# Nanobody design against a Flavobacterium GIN domain protein

The target is a Flavobacterium protein annotated as containing an auto-transporter adhesin head GIN domain. Its modelled binding site consisted mainly of β-strands and neighbouring loops, with a mix of polar and nonpolar side chains.

Target sequence: MKLKILLLFLFISITARSQETMTFKAKNYKATSVWNFITPNYALTNEVKVQIAKTENGGILKLSAATTNTNFILSGTVYVYLSDNSFISCTDKGIFENSQNTLNSYFVFTAAEMTKLKQSNIASIRFNIKGTSNDFSSQTGNFTAINKQSNFTMTHTNSKNTFDTVKEISSLYL

Starting nanobody: QVQLVESGGGLVQAGGSLRLSCAASGSTDDILMMGWYRQAPGKQRELVAAIVVGGIIDYADSVKGRFTLSRDNAKNTVYLQMNSLKPEDTAVYYCNVYTDRRYWGQGTQVTVSS

Predicted structure:
């Protein structure tokens, strides 16, 4: 009796894990955490936010960049390079939500592409920000987001830490 | 810390050429990006050309086909060959290096006269 009650208290002490979600077209999906990838040629913030959600038939890639001009559009084909030297090419379907100094764009993965993402970490993402012809800016053109954690400290900490994208994407299927 | 030494700016007639050079020294392990930005009077600073780890080179549309970025990895030096220069290319050109943080050069003036 006492031992069974103790085992029950041990099971009850298991805390619920917080699950990130992504809202896309008014529906909520299970998602990874938001990864801040170092983006060295994006001089405004040095980073872009990356998040992946699981859908019924594949997945969603969300890319978010801070901007001073919400008339810019993160658009065009996105290339997701994997640590096994393969890549995924995401066609631009024109799905974006720009607001309050942020560019947000959404891309779709097939089920087969999600399987690749469960097997090899994301190494980098190449993307484009389209501007206007009269607007010279460090915020438009082609950029490379690198899977390295952004470190903003007074110490020169090693930026060798990476996000374990395989672990987080695989966790969406548990 | 990273120190940057820029050279190669100056005055040139339209259609001419210049070559900019930037050498990085000091704590140059883990360079993720080297390149050039420019700022014209009354304009915001803009990316001209950058090389990112993995060898990818990106150019501003306005300079594509006229400017060539190259890197000497042994010297941690980046070069910007600027051909077919136009008055619109007149600006202060800044070397930029990213490691765990961003470093800027002091800038070099390029002036293209008609």

Residues are numbered sequentially along each chain, not by an antibody scheme. All structures and effects on binding described here were computed, and none was measured in an experiment.

In the starting model, the target loop carrying P40 and N41 met the binder's M33 in CDR1, Y37 in the framework, and Y98 and R102 in CDR3. The binder's CDR2 lay against the strand residues R126 and T144 of the target. Each step made one mutation in the best design so far and was compared with that design.

## Step 1: M33D

M33D, in CDR1, was predicted to weaken binding greatly and was dropped. Methionine had rested against the target's P40 and N41, whereas the aspartate variant could not be placed reliably. Burying a negative charge beside a proline, away from water, may have been too costly.

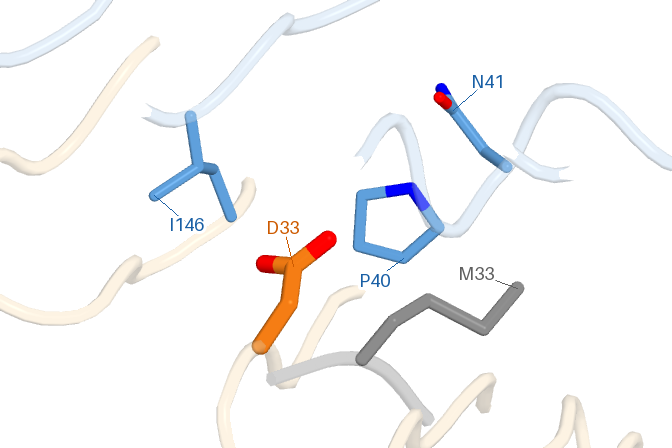
M33D near target P40, N41 and I146, with the old side chain in gray, the new one in orange and target residues in blue. Throughout, dashed lines are the polar contacts of just the one model drawn; only those that persist from model to model count as bonds in the text.

## Step 2: D58T

D58T, in CDR2, brought a large predicted loss and was discarded. The aspartate had formed a salt bridge with target R126, hydrogen-bonded to N41 and touched N142. With threonine the model found no dependable binding arrangement, perhaps because a neutral, β-branched side chain could not stand in for the carboxylate.

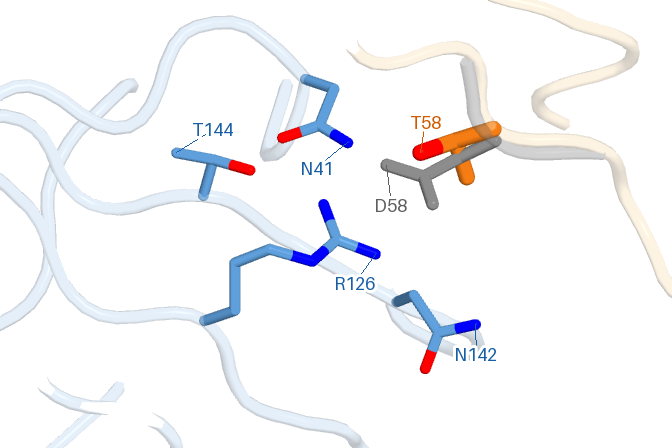
D58T overlaid on the earlier design's pose, with target N41, R126, N142 and T144.

## Step 3: D58P

D58P made the nanobody far less likely to bind, by the model, and was also set aside. Its position on the target became uncertain. Proline has no side-chain group to engage target N41 or R126 as aspartate had, and its ring may also have distorted the CDR2 backbone.

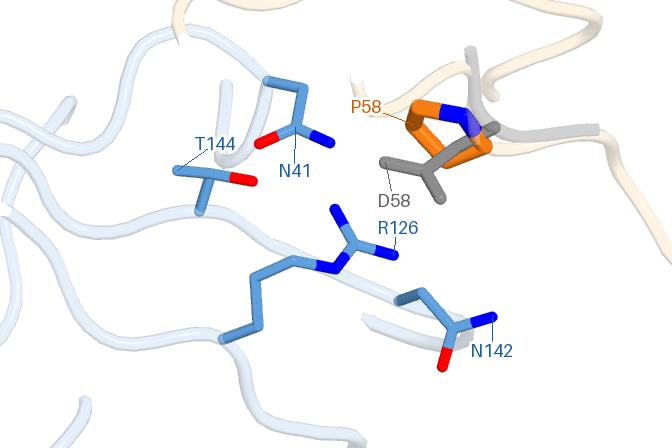
D58P superimposed on the earlier design's pose, beside target N41, R126, N142 and T144.

## Step 4: R101Q

R101Q, in CDR3, left predicted binding about the same, so the starting design stayed. Arginine had only grazed target H156, and glutamine made no consistent contact. The positive charge here appeared to contribute little.

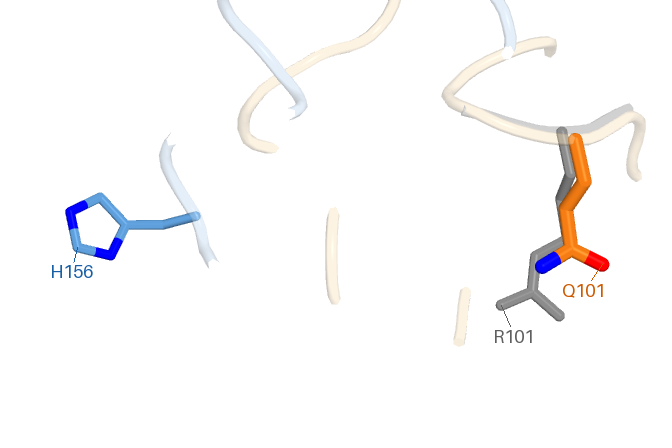
R101Q shown with target H156.

## Step 5: D58E

D58E made no appreciable difference to predicted binding and was not adopted. Glutamate kept the salt bridge to target R126 and the contact with N142, while hydrogen-bonding to T144 in place of N41. Elsewhere, binder L47 reached target N41, and binder V52 reached P40 and I146. Set beside threonine and proline, this suggested that the carboxylate mattered more than its exact reach.

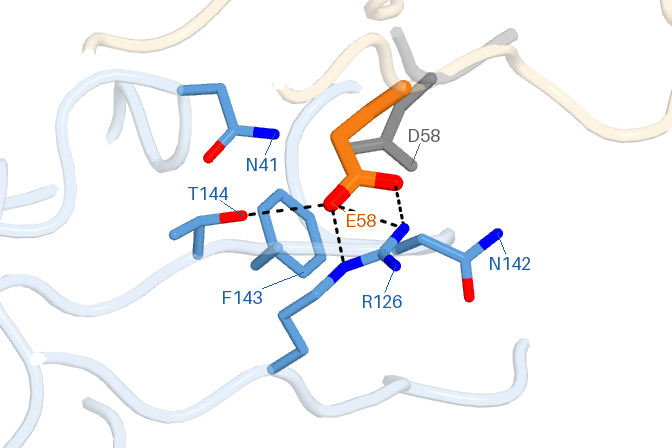
D58E among target N41, R126, N142, F143 and T144.

## Step 6: M33S

M33S was predicted to strengthen binding and became the best design so far. Serine stayed against target P40 and formed a hydrogen bond to N41, which methionine had merely touched. A small, neutral hydroxyl seemed to suit this loop where a charged aspartate had not.

The surroundings shifted too. Binder Y37 moved its hydrogen bond from the backbone of target N41 to the side chain and lost contact with A43 and S138. Binder L47 met target N41, and binder V52 met I146, so part of the gain may have come from this resettling.

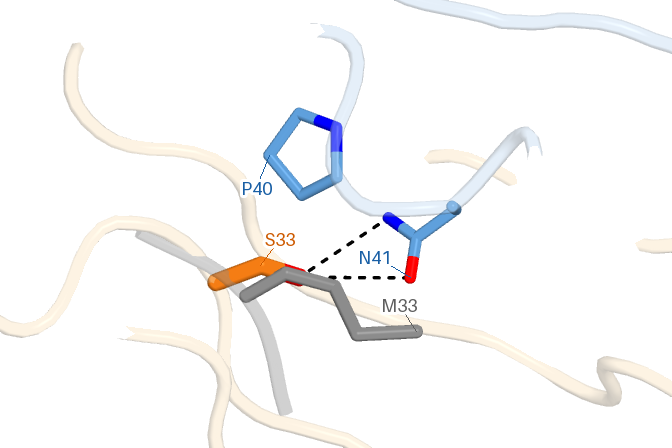
M33S beside target P40 and N41.

## Step 7: Y98I

Y98I, in CDR3, was expected to hurt binding severely and was rejected. Tyrosine had lain against target P40 and N46, and no trustworthy complex emerged with isoleucine. The shorter side chain, branched close to the backbone, may have been unable to cover that surface.

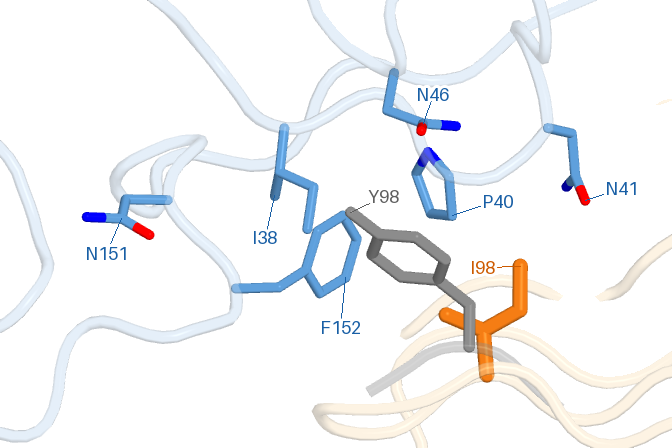
Y98I with nearby target residues, including I38, P40, N41 and N46.

## Step 8: R102Y

R102Y, also in CDR3, was about neutral for predicted binding and was not kept. Like arginine, tyrosine hydrogen-bonded to the backbone of target P40. It also leaned on P40 and N46, and binder E46 touched target S137, but these additions brought no evident benefit.

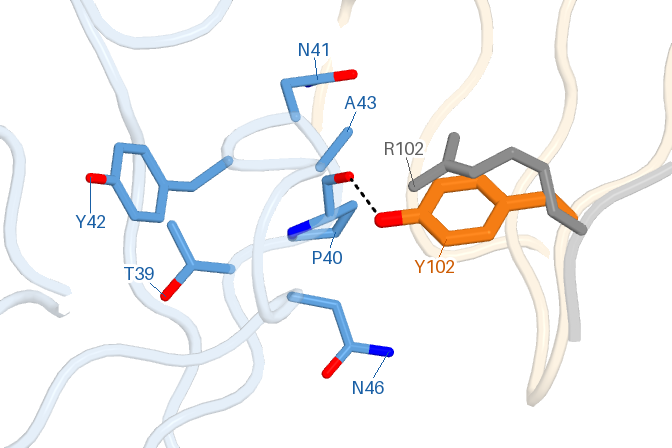
R102Y near target T39, P40, N41, Y42, A43 and N46.

## Step 9: Y59S

Y59S, in CDR2, produced a large predicted gain and was carried forward with M33S. Tyrosine had only brushed target N142, but with serine the main chains of the two residues were hydrogen-bonded. The binder's adjacent D58 also gained close contact with target N41 and T144.

The new bond did not use the serine hydroxyl. A plausible reading is that removing the bulky ring let this stretch of CDR2 approach the target more closely.

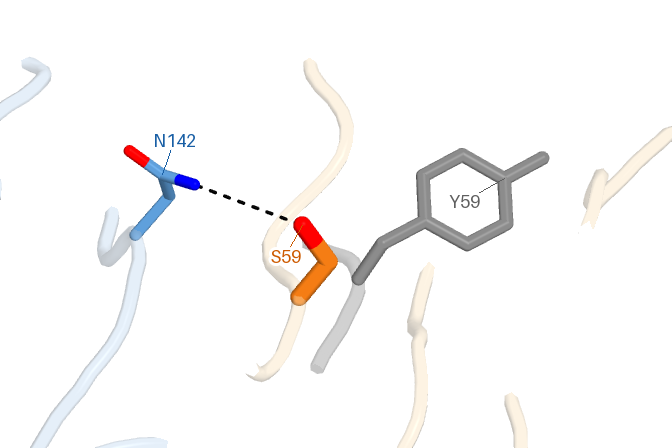
Y59S next to target N142.

## Step 10: I56N

I56N, in CDR2, was expected to help binding and joined M33S/Y59S in the best design so far. Isoleucine had contacted target Y81, R126 and T144, while asparagine kept only Y81 and T144. A polar amide may be more comfortable among these hydroxyl-bearing and charged neighbours, but no new hydrogen bond appeared, and the contacts alone did not explain the gain.

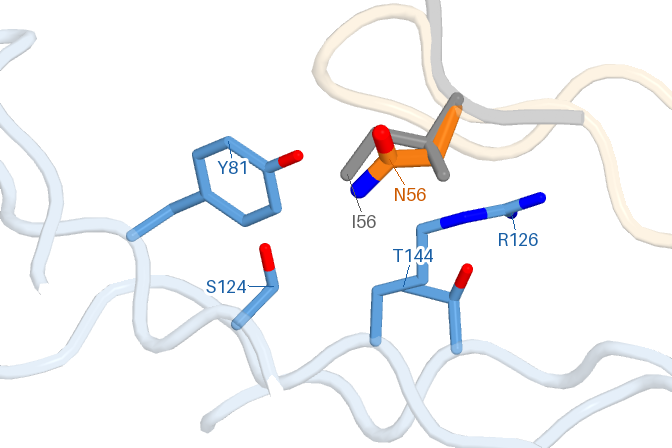
I56N with target Y81, S124, R126 and T144.

## Step 11: R102H

R102H left the design about as likely to bind, by the model, so arginine stayed. Histidine preserved the hydrogen bond to the backbone of target P40 and added one to N46. Binder L32 also met target I146, and binder E46 bonded to the backbone of S137. Arginine, tyrosine and histidine all bonded to P40, which may be why they were interchangeable.

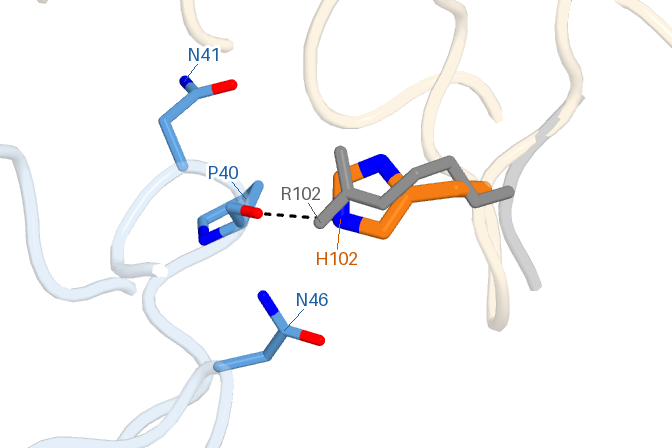
R102H beside target P40, N41 and N46.

## Step 12: D100E

D100E, in CDR3, had no clear effect on predicted binding and was not retained. Aspartate had made marginal contact with N158, in a target helix, and the longer glutamate found no stable partner. Like its neighbour R101, this binder residue appeared peripheral.

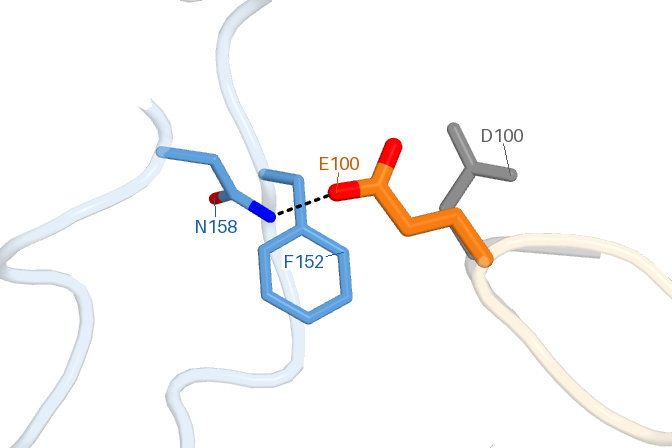
D100E shown with target F152 and N158.

## Step 13: S33V

S33V was predicted to weaken binding, and serine was kept. Valine still touched target P40 but could not hydrogen-bond to N41, a likely part of the cost. Binder V53 also lost contact with target I146. Binder N56 gained a hydrogen bond to target Y81 and a contact with R126, without making up the difference.

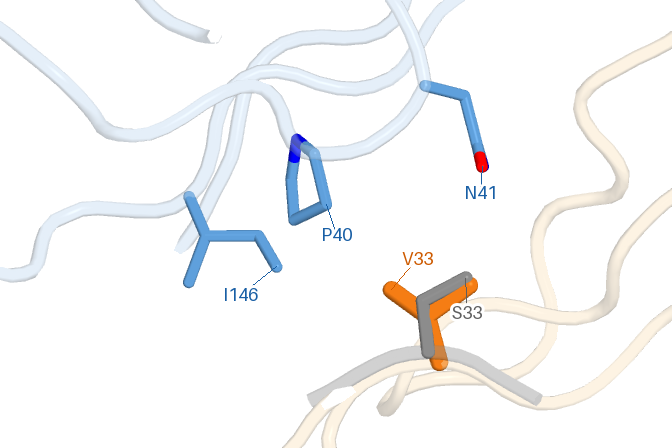
S33V near target P40, N41 and I146.

## Step 14: S33P

S33P led to a large predicted loss and was dropped. Where serine had engaged target P40 and N41, the proline variant had no well-defined placement. Proline lacks both the hydroxyl and a backbone NH, and it may have forced CDR1 out of shape.

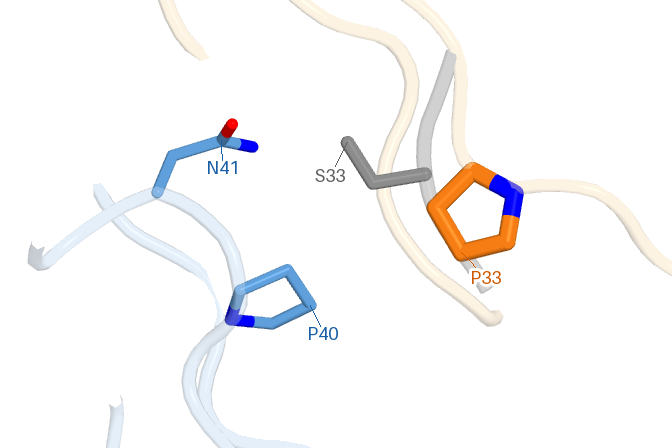
S33P laid over the earlier design's pose, with target P40 and N41.

## Step 15: D58W

D58W was expected to hurt binding greatly and was discarded. By this stage the aspartate no longer formed its salt bridge with target R126. It hydrogen-bonded to N41 and to both the side chain and backbone of T144, while nestling against N142 and F143. The tryptophan variant could not be positioned with confidence, probably because a large indole could neither fit that space nor accept those bonds.

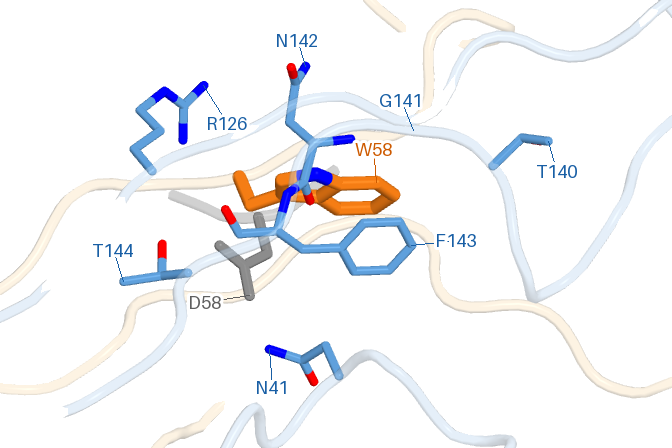
D58W overlaid on the earlier design's pose, among target N41, R126 and T140 through T144.

## Step 16: S33N

S33N made the design less likely to bind, by the model, and was not adopted. Asparagine kept both the contact with target P40 and the hydrogen bond to N41, so the contacts did not account for the loss. Serine's small size may have mattered along with its polarity.

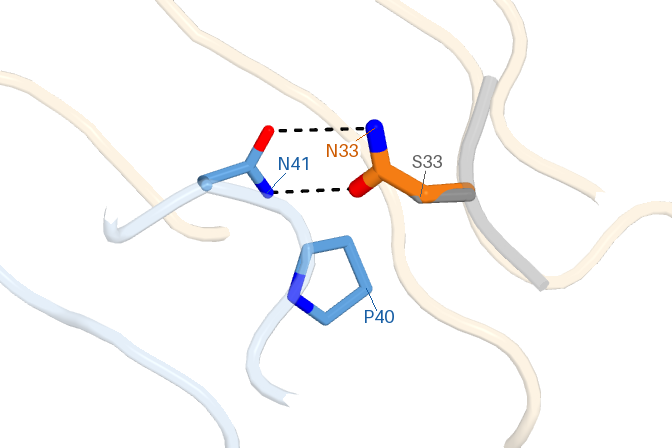
S33N next to target P40 and N41.

## Step 17: I57A

I57A, in CDR2, gave a predicted loss, so isoleucine stayed. The hydrogen bond from this residue's backbone to target R126 survived, but binder N56 lost contact with target T144. The isoleucine side chain may have acted indirectly, by supporting the shape of CDR2.

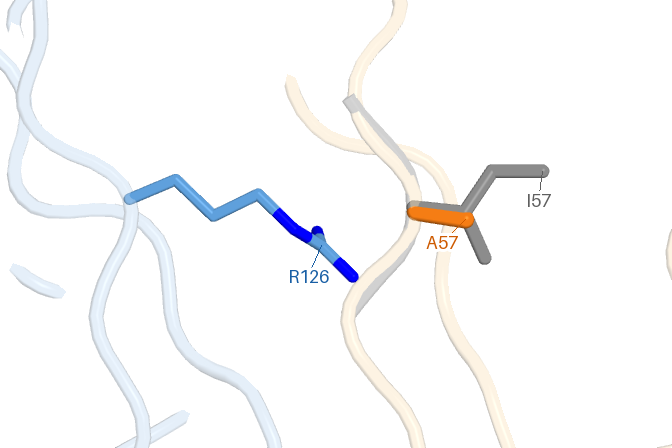
I57A shown with target R126.

## Step 18: Y98M

Y98M left predicted binding essentially unchanged and was not carried forward. Methionine remained against target P40 but gave up tyrosine's contact with N46, so neither that contact nor an aromatic ring seemed essential. A long, flexible side chain may have reached P40 where isoleucine could not, although isoleucine was tested in an earlier design.

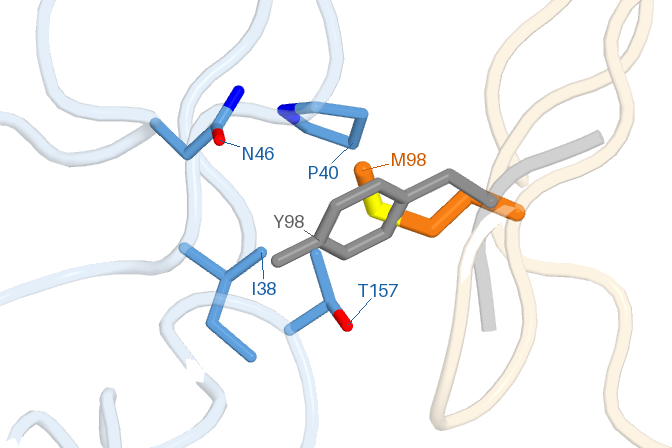
Y98M near target I38, P40, N46 and T157.

## The final design

The best design overall was M33S/I56N/Y59S. It was predicted to bind far more strongly than the starting nanobody, and its interface was modelled with confidence.

Final sequence: QVQLVESGGGLVQAGGSLRLSCAASGSTDDILSMGWYRQAPGKQRELVAAIVVGGNIDSADSVKGRFTLSRDNAKNTVYLQMNSLKPEDTAVYYCNVYTDRRYWGQGTQVTVSS

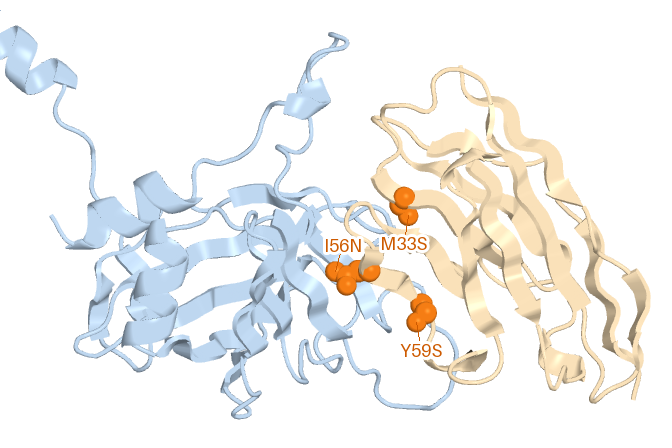
The whole final complex, with the target in pale blue, the binder in pale orange and the side chains of M33S/I56N/Y59S as orange spheres.

## What this target wants from a binder

The predictions favored a binder that surrounded the target's P40 and N41. At binder position 33 they preferred serine, small and neutral yet able to hydrogen-bond to N41, which framework Y37 and L47 also engaged. Position 98 suited a side chain long enough to lie on target P40, either tyrosine or methionine. Position 102 accepted arginine, tyrosine or histidine as a hydrogen-bond donor to the P40 backbone.

They also favored CDR2 lying close along the target strand from N142 to I146. On the binder this meant a carboxylate at 58, a small serine at 59 with its backbone bonded to target N142, a polar asparagine at 56 and isoleucine rather than alanine at 57. Binder V52 and V53 covered target I146, although neither was varied.

The changes to avoid, by the model, were proline at binder positions 33 or 58, aspartate at 33, threonine or tryptophan at 58, and isoleucine at 98. Valine and asparagine at 33 carried smaller predicted costs, while the mutations tried at 100 and 101 made little difference.